Researcher: The target is the DUF1902 domain-containing protein from Enterobacterales: MGVVITRIEAFVVNVIHDDMWIAECDELGLVTEAKTYDELTEKVWEIAPELYEINGLGDHSEVFRLKFVQEQSSDSRVAL

The starting binder is a nanobody, numbered sequentially along its chain: QVQLQESGGGLVQAGGSLRLSCAASGRTDSIFQMAWFRQTPGKEREFVAAIPWESGRTLYADSVKGRLTISRGNAKNTVSLQMNVLKPDDTAVYYCAALDESGGRYQSYWGQGTQVTVSS

Co-folded model of the target and the binder:
């Protein structure tokens, strides 16, 4: 009988647009980029499980959450 | 299969500097990111720095920002970690890691580690 472990706290993935869409998560050591936001989120979810295991946090059978955070300013808003 | 070899560790006084190097050999064509992690006895492995191969856009743990710098080395498939203003808390075994994507599978490779000891 397997036990699914769910982490309560989400890992914060900071999203930046600087020529490309860039995702960064210090806690996982994740950094990646893509031409579109949708492609970026797909890449993040492809990479994150491996990084979760690399950091010794758990394995692929565990559930963890990501919070995607993007800051925009009134003079440099970014269209999706 | 990918092999990683770290070098450059050693003893240094607090405030000093070291430069670590990691070379990847073998089937390296599918490596998309290289990184440094560290571990002290009795503690969990800790992320230090990462560099994606395509963009070169670096990422650092908060505890090392401004002091440690990851960069591509001069040789192919090599990364370096420049470590400045070292503190006793930086004492650890430093591991090089490579992330690989091949045939739709993600996997990681690790080096043997190199000891960094920072004395007060």
């Amino acid at each position: 009988m397997g036990v699914v472990i769910t982490r309560i706290e989400a890992f914060v993935v900071n999203v930046i647009h600087d020529d490309m869409w860039i995702a960064e998560c210090d806690e996982l050591g994740l950094v990646t980029e893509a031409k579109t936001y949708d492609e970026l989120t797909e890449k993040v979810w492809e990479i994150a499980p491996e990084l979760y295991e690399i950091n010794g946090l758990g394995d692929h059978s565990e559930v963890f959450r990501l919070k995607f955070v993007q800051e925009q300013s009134s003079d440099s808003r970014v269209a999706l | 299969q990918v092999q990683l070899q770290e070098s450059g560790g050693g003893l240094v006084q607090a405030g000093g500097s070291l430069r670590l190097s990691c070379a990847a050999s073998g089937r390296t064509d599918s490596i998309f990111q290289m990184a440094w992690f560290r571990q002290t006895p009795g503690k969990e492995r800790e992320f230090v720095a990462a560099i994606p191969w395509e963009s070169g856009r670096t990422l650092y743990a908060d505890s090392v920002k401004g002091r440690l710098t990851i960069s591509r080395g001069n040789a192919k498939n090599t990364v370096s970690l420049q470590m400045n203003v070292l503190k006793p808390d930086d004492t650890a075994v430093y591991y090089c890691a490579a992330l690989d994507e091949s045939g739709g599978r993600y996997q990681s490779y690790w080096g043997q580690g190199t000891q960094v000891t920072v004395s007060s």

Modeller: The structures are modelled, so every effect on binding is a prediction, not a measurement.

Researcher: Would you expect T58A to loosen the binder's hold on the target?

Modeller: No, the predicted hold is about the same. Neither threonine nor alanine at this CDR2 position keeps in contact with the target. The binder's neighbouring Arg57 loses its salt bridge to target Glu24, at no apparent cost.

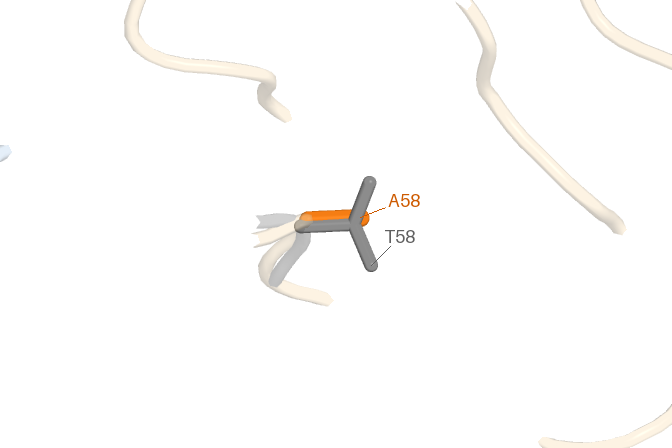
T58A, with the old binder laid onto the new pose, the old side chain gray and the new one orange; target residues, blue in these close-ups, are too distant to appear. Dashes in these pictures mark polar contacts in a single prediction; the description keeps to bonds found in a majority of the models.

Researcher: What happens to affinity when R57N/L99V is introduced?

Modeller: Predicted affinity falls. Arg57 in CDR2 forms salt bridges with target Asp18 and Glu24 and lies against Ile22, while Leu99 in CDR3 meets target Leu51. The mutant has no reliable placement on the target. Both replacements are shorter and may fail to reach, but either could be responsible.

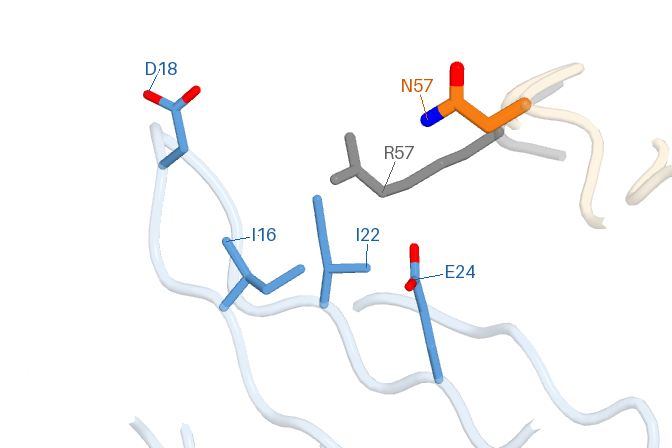
R57N with target Ile16, Asp18, Ile22 and Glu24.

Researcher: True or false: P52Q/Y106E binds less tightly than the running best.

Modeller: False; computed binding is roughly equal. Pro52 in CDR2 rests on target Val31, whereas glutamine only grazes Val31 and Thr32. Tyr106 in CDR3 hydrogen-bonds to target Glu46 and leans on Ile47; glutamate loses both and sets its negative charge against Glu46. These contacts don't explain why the pair is tolerated.

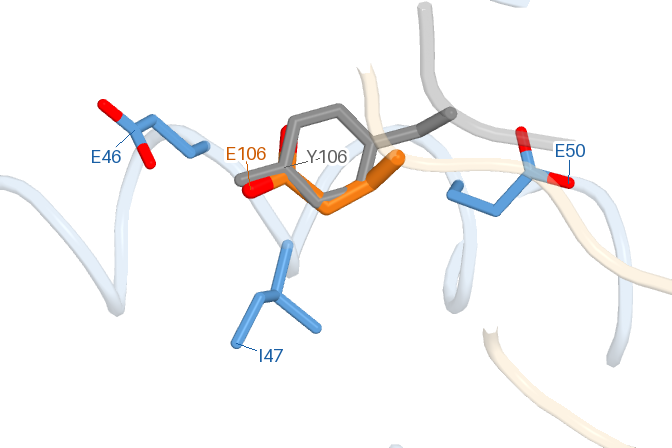
Y106E with target Glu46, Ile47 and Glu50.

Researcher: Does the binder do better with L59F/L99E?

Modeller: No, it is predicted to bind about as well. Leu59 in CDR2 covers target Glu24, Asp26, Gly29, Leu30 and Val31, and phenylalanine shifts to Ile22, Glu24 and Val31. The binder's Glu99 gives up target Leu51 and sits near the negative Glu50. New contacts elsewhere, such as binder Ala50 with target Val31, may compensate.

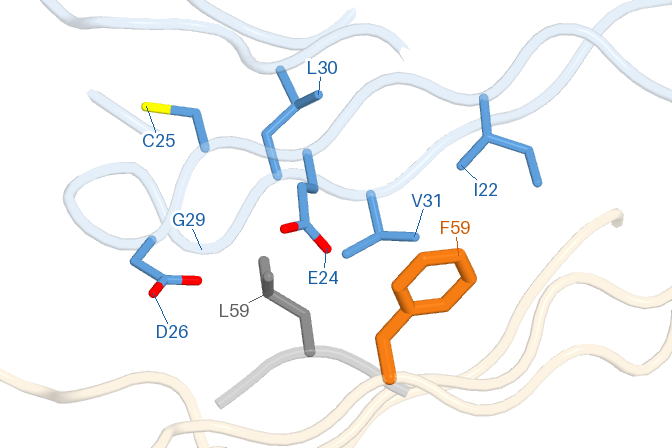
L59F with target Ile22, Glu24, Asp26, Gly29, Leu30 and Val31.

Researcher: Pick the word for binding with S55P: stronger or weaker?

Modeller: Weaker, in the prediction. Ser55 in CDR2 hydrogen-bonds to target Glu33, and the mutant has no clear binding position. Proline has neither a hydroxyl nor a backbone NH to donate, and its ring may distort the loop.

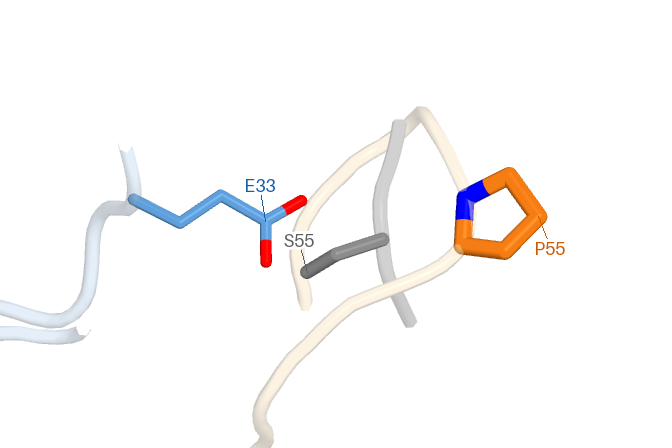
S55P laid onto the earlier design's pose, with target Glu33.

Researcher: Compared with the running best, does L59D improve binding?

Modeller: No, modelled binding declines, and the pose becomes uncertain. The binder's Leu59 covers target Gly29, Leu30 and Val31, beside the acidic Glu24 and Asp26. Aspartate probably both loses hydrophobic contact and repels those acids, which fits the earlier tolerance of phenylalanine.

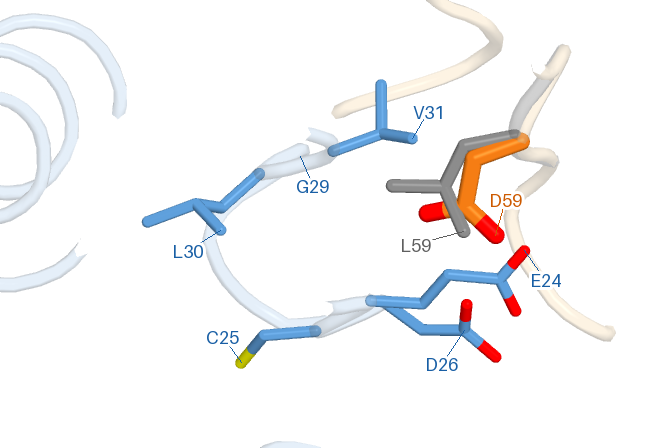
L59D laid onto the earlier design's pose, with target Glu24, Asp26, Gly29, Leu30 and Val31.

Researcher: Would you expect S55T to loosen the hold?

Modeller: No, the expected hold is essentially unchanged. Threonine still touches target Glu33, though without serine's hydrogen bond. That bond alone therefore seems dispensable, and proline's problem may lie more in the backbone.

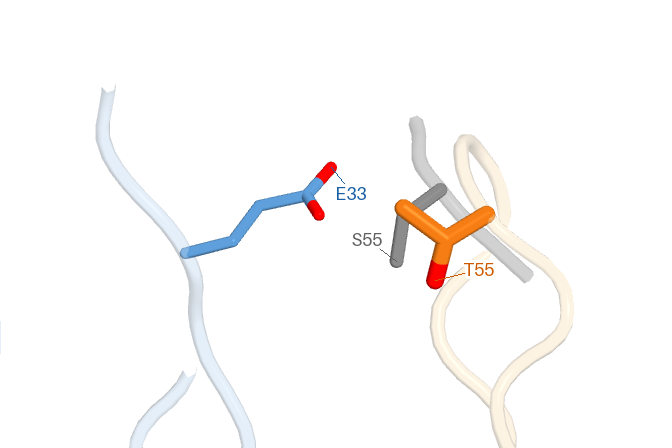
S55T with target Glu33.

Researcher: What happens to affinity with F32D/D100G?

Modeller: Predicted affinity rises, and this mutant becomes the running best. Phe32 in CDR1 touches target Ile47, but aspartate makes no lasting contact, nor does either residue at CDR3 position 100. The binder's Tyr106 gains contact with target Glu50, while its Glu101 comes unfavorably near target Glu46. Glycine might let CDR3 settle differently, but the contacts don't explain the gain or single out either substitution.

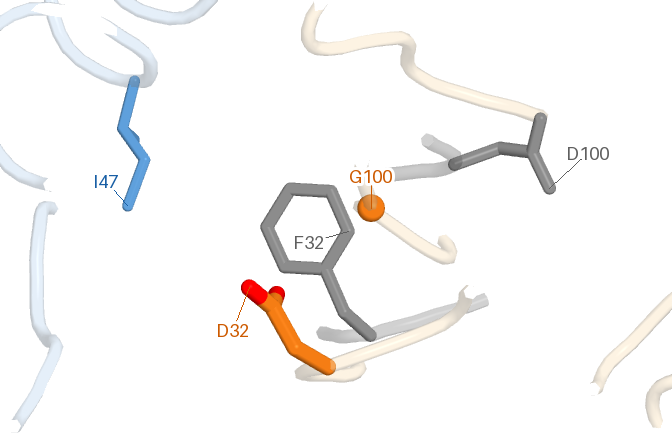
F32D/D100G with target Ile47.

Researcher: True or false: A50Q/E54K binds less tightly than the running best.

Modeller: True, according to the prediction, which finds no dependable pose. In CDR2, Ala50 just brushes target Gly29 and Val31, and Glu54 lies near target Glu33. Lysine should relieve that repulsion, so glutamine may be crowding a tight spot, though the two effects can't be separated.

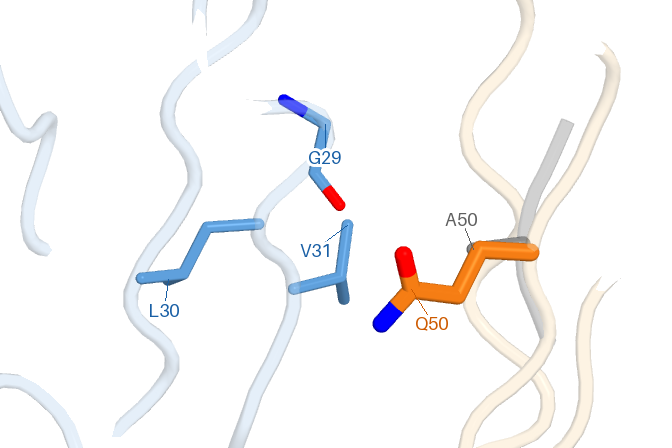
A50Q with target Gly29, Leu30 and Val31.

Researcher: Does the binder do better with R57M/Y106M?

Modeller: No, computed binding is about the same. The binder's Met57 loses arginine's salt bridge to target Glu24, but keeps Ile22 and adds Ile16. Its Met106 retains only target Ile47, letting go of Glu46 and Glu50. With new hydrogen bonds appearing elsewhere, long hydrophobic side chains seem adequate at both positions.

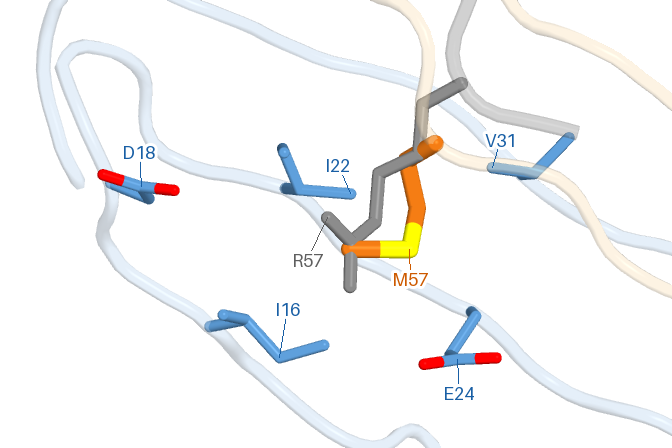
R57M with target Ile16, Asp18, Ile22, Glu24 and Val31.

Researcher: Stronger or weaker with S55N/Y106K?

Modeller: Weaker is the prediction, with no settled pose. In the running best, Ser55 hydrogen-bonds to target Glu33 through both backbone and side chain, and Tyr106 lies across target Glu46, Ile47 and Glu50. Lysine looks suited to those acids, and position 106 has accepted other residues, so asparagine may fit poorly. Neither is tested alone, however.

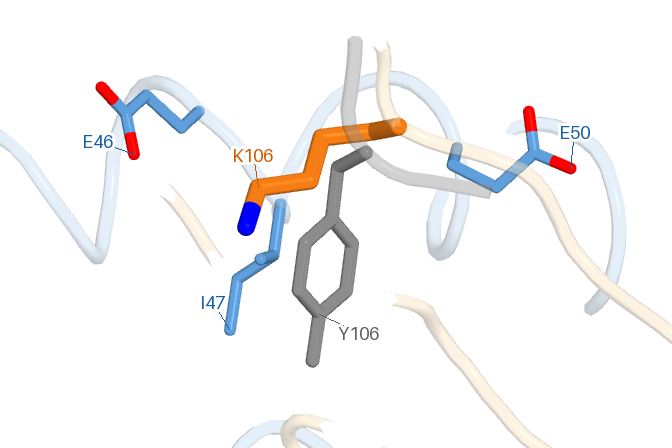
Y106K with target Glu46, Ile47 and Glu50.

Researcher: Does A50L/L99G improve on the running best?

Modeller: No, predicted binding declines sharply, and the binder can't be placed reliably. Leucine adds bulk where binder Ala50 skims target Gly29 and Val31, and glycine removes the side chain that meets target Leu51. Since losing that contact is tolerated in L59F/L99E, crowding at binder position 50 is plausible, though glycine could also unsettle CDR3.

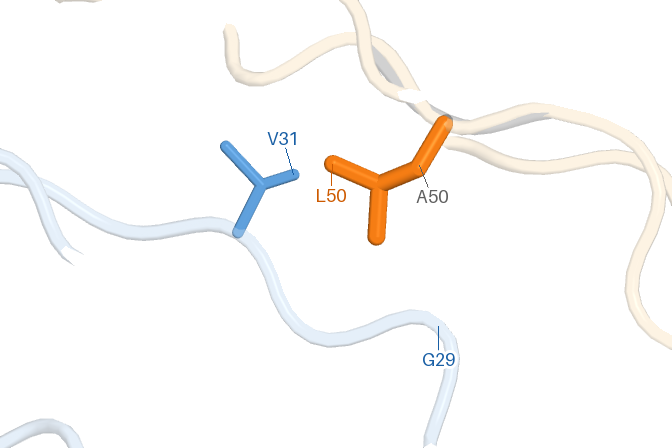
A50L laid onto the earlier design's pose, with target Gly29 and Val31.

Researcher: Would you expect E101Y to loosen the hold?

Modeller: No, it is predicted to tighten it, and it joins F32D/D100G in the running best. Glu101 in CDR3 sits near target Glu46, while tyrosine is uncharged and makes no consistent contact. Relief of repulsion is the likely benefit. The binder's Asp32 also gains a hydrogen bond to target Thr32, and its Glu54 no longer lies close to target Glu33.

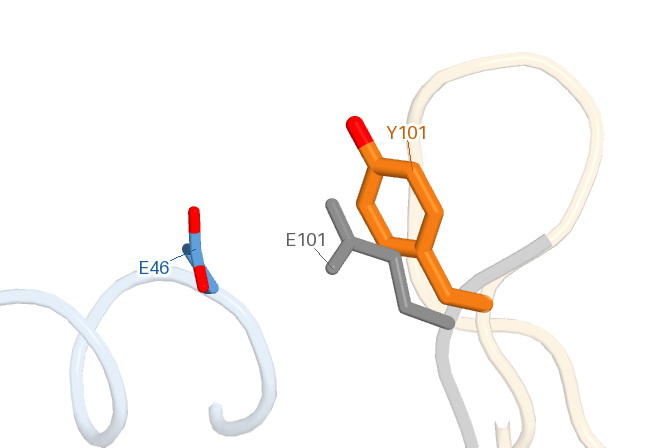
E101Y with target Glu46.

Researcher: What happens to affinity with P52I/Q107G?

Modeller: Modelled affinity rises, so both are carried forward. The binder's Pro52 touches target Val31 and Glu33, and isoleucine adds Thr32. At CDR3 position 107, glutamine and glycine alike only graze target Glu50. The binder's Arg57 gains a salt bridge to target Glu33 and its Tyr101 a hydrogen bond to target Glu46, although its Asp32 loses contacts. Fuller coverage of the target's strand may help, but the credit belongs to the pair.

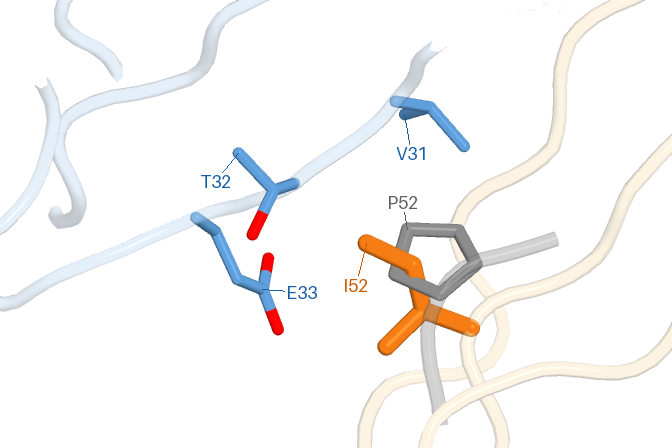
P52I with target Val31, Thr32 and Glu33.

Researcher: True or false: R105Y binds less tightly than the running best.

Modeller: False; predicted binding is roughly equal. Arg105 in CDR3 hydrogen-bonds to His60 in a target loop, and tyrosine keeps no contact, so that bond appears to contribute little.

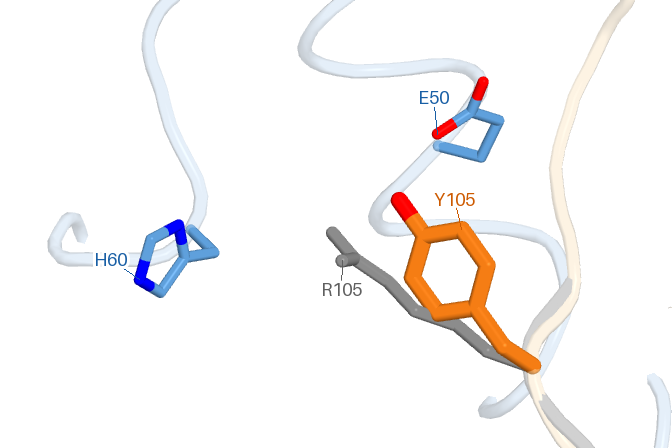
R105Y with target Glu50 and His60.

Researcher: Does the binder do better with I52F/R105H?

Modeller: No, it is predicted to bind far worse. The binder's Phe52 touches the same target residues as isoleucine: Val31, Thr32 and Glu33. Its His105 loses the bond to target His60, and its Arg57 leaves target Val31 and gains a salt bridge to Asp18. Because R105Y loses the same bond harmlessly, the bulky ring at 52 is the likelier cause, though it isn't tested alone.

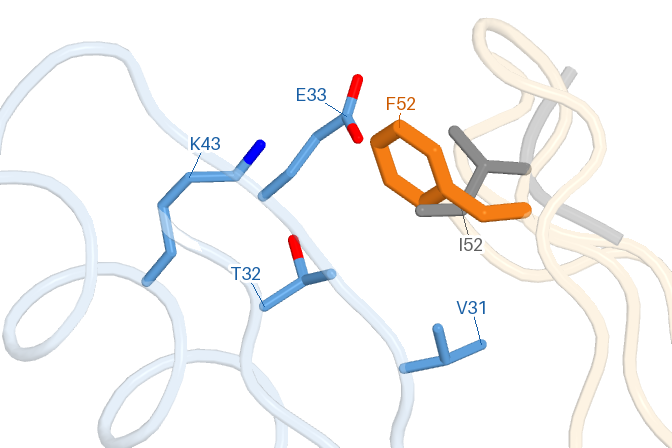
I52F with target Val31, Thr32, Glu33 and Lys43.

Researcher: Which design is best overall?

Modeller: The one carrying F32D/P52I/D100G/E101Y/Q107G. It is predicted to bind far better than the start, with moderate confidence in the interface. Its sequence is: QVQLQESGGGLVQAGGSLRLSCAASGRTDSIDQMAWFRQTPGKEREFVAAIIWESGRTLYADSVKGRLTISRGNAKNTVSLQMNVLKPDDTAVYYCAALGYSGGRYGSYWGQGTQVTVSS

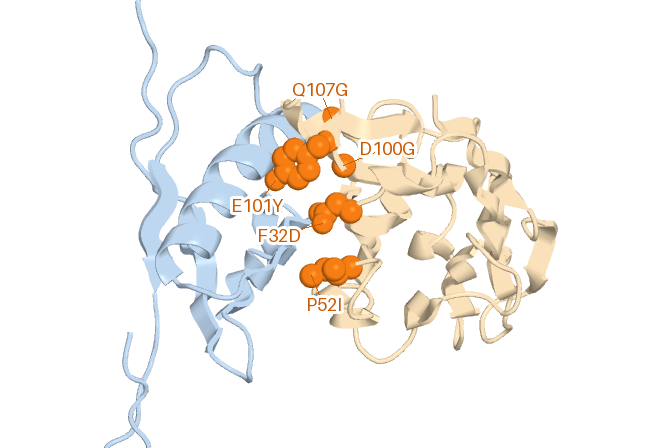
The final complex, with the target pale blue, the binder pale orange and the side chains that differ from the start as orange spheres.

Researcher: What does this target want from a binder?

Modeller: The predictions favor hydrophobic cover for the target's strand from Gly29 to Glu33, with care around the nearby acids. In CDR2, that means leucine or perhaps phenylalanine at 59, isoleucine at 52, serine or threonine at 55, and probably a small residue at 50. A long side chain at binder position 57, arginine or methionine, reaches target Ile22.

On the target's helical face, they favor an uncharged residue such as binder Tyr101 beside Glu46. The more replaceable binder Tyr106 covers target Ile47 and Glu50. Binder Ser108 hydrogen-bonds to target Glu50, and framework Phe37 and Trp110 meet target Ile54, though these three are never varied. The glycines at binder positions 100 and 107 each arrive in a favorable pair.

The predictions argue against aspartate at binder position 59, proline at 55 and glutamate at 101. Less certainly, since the evidence comes from paired substitutions, they also disfavor added bulk at 50 and phenylalanine at 52.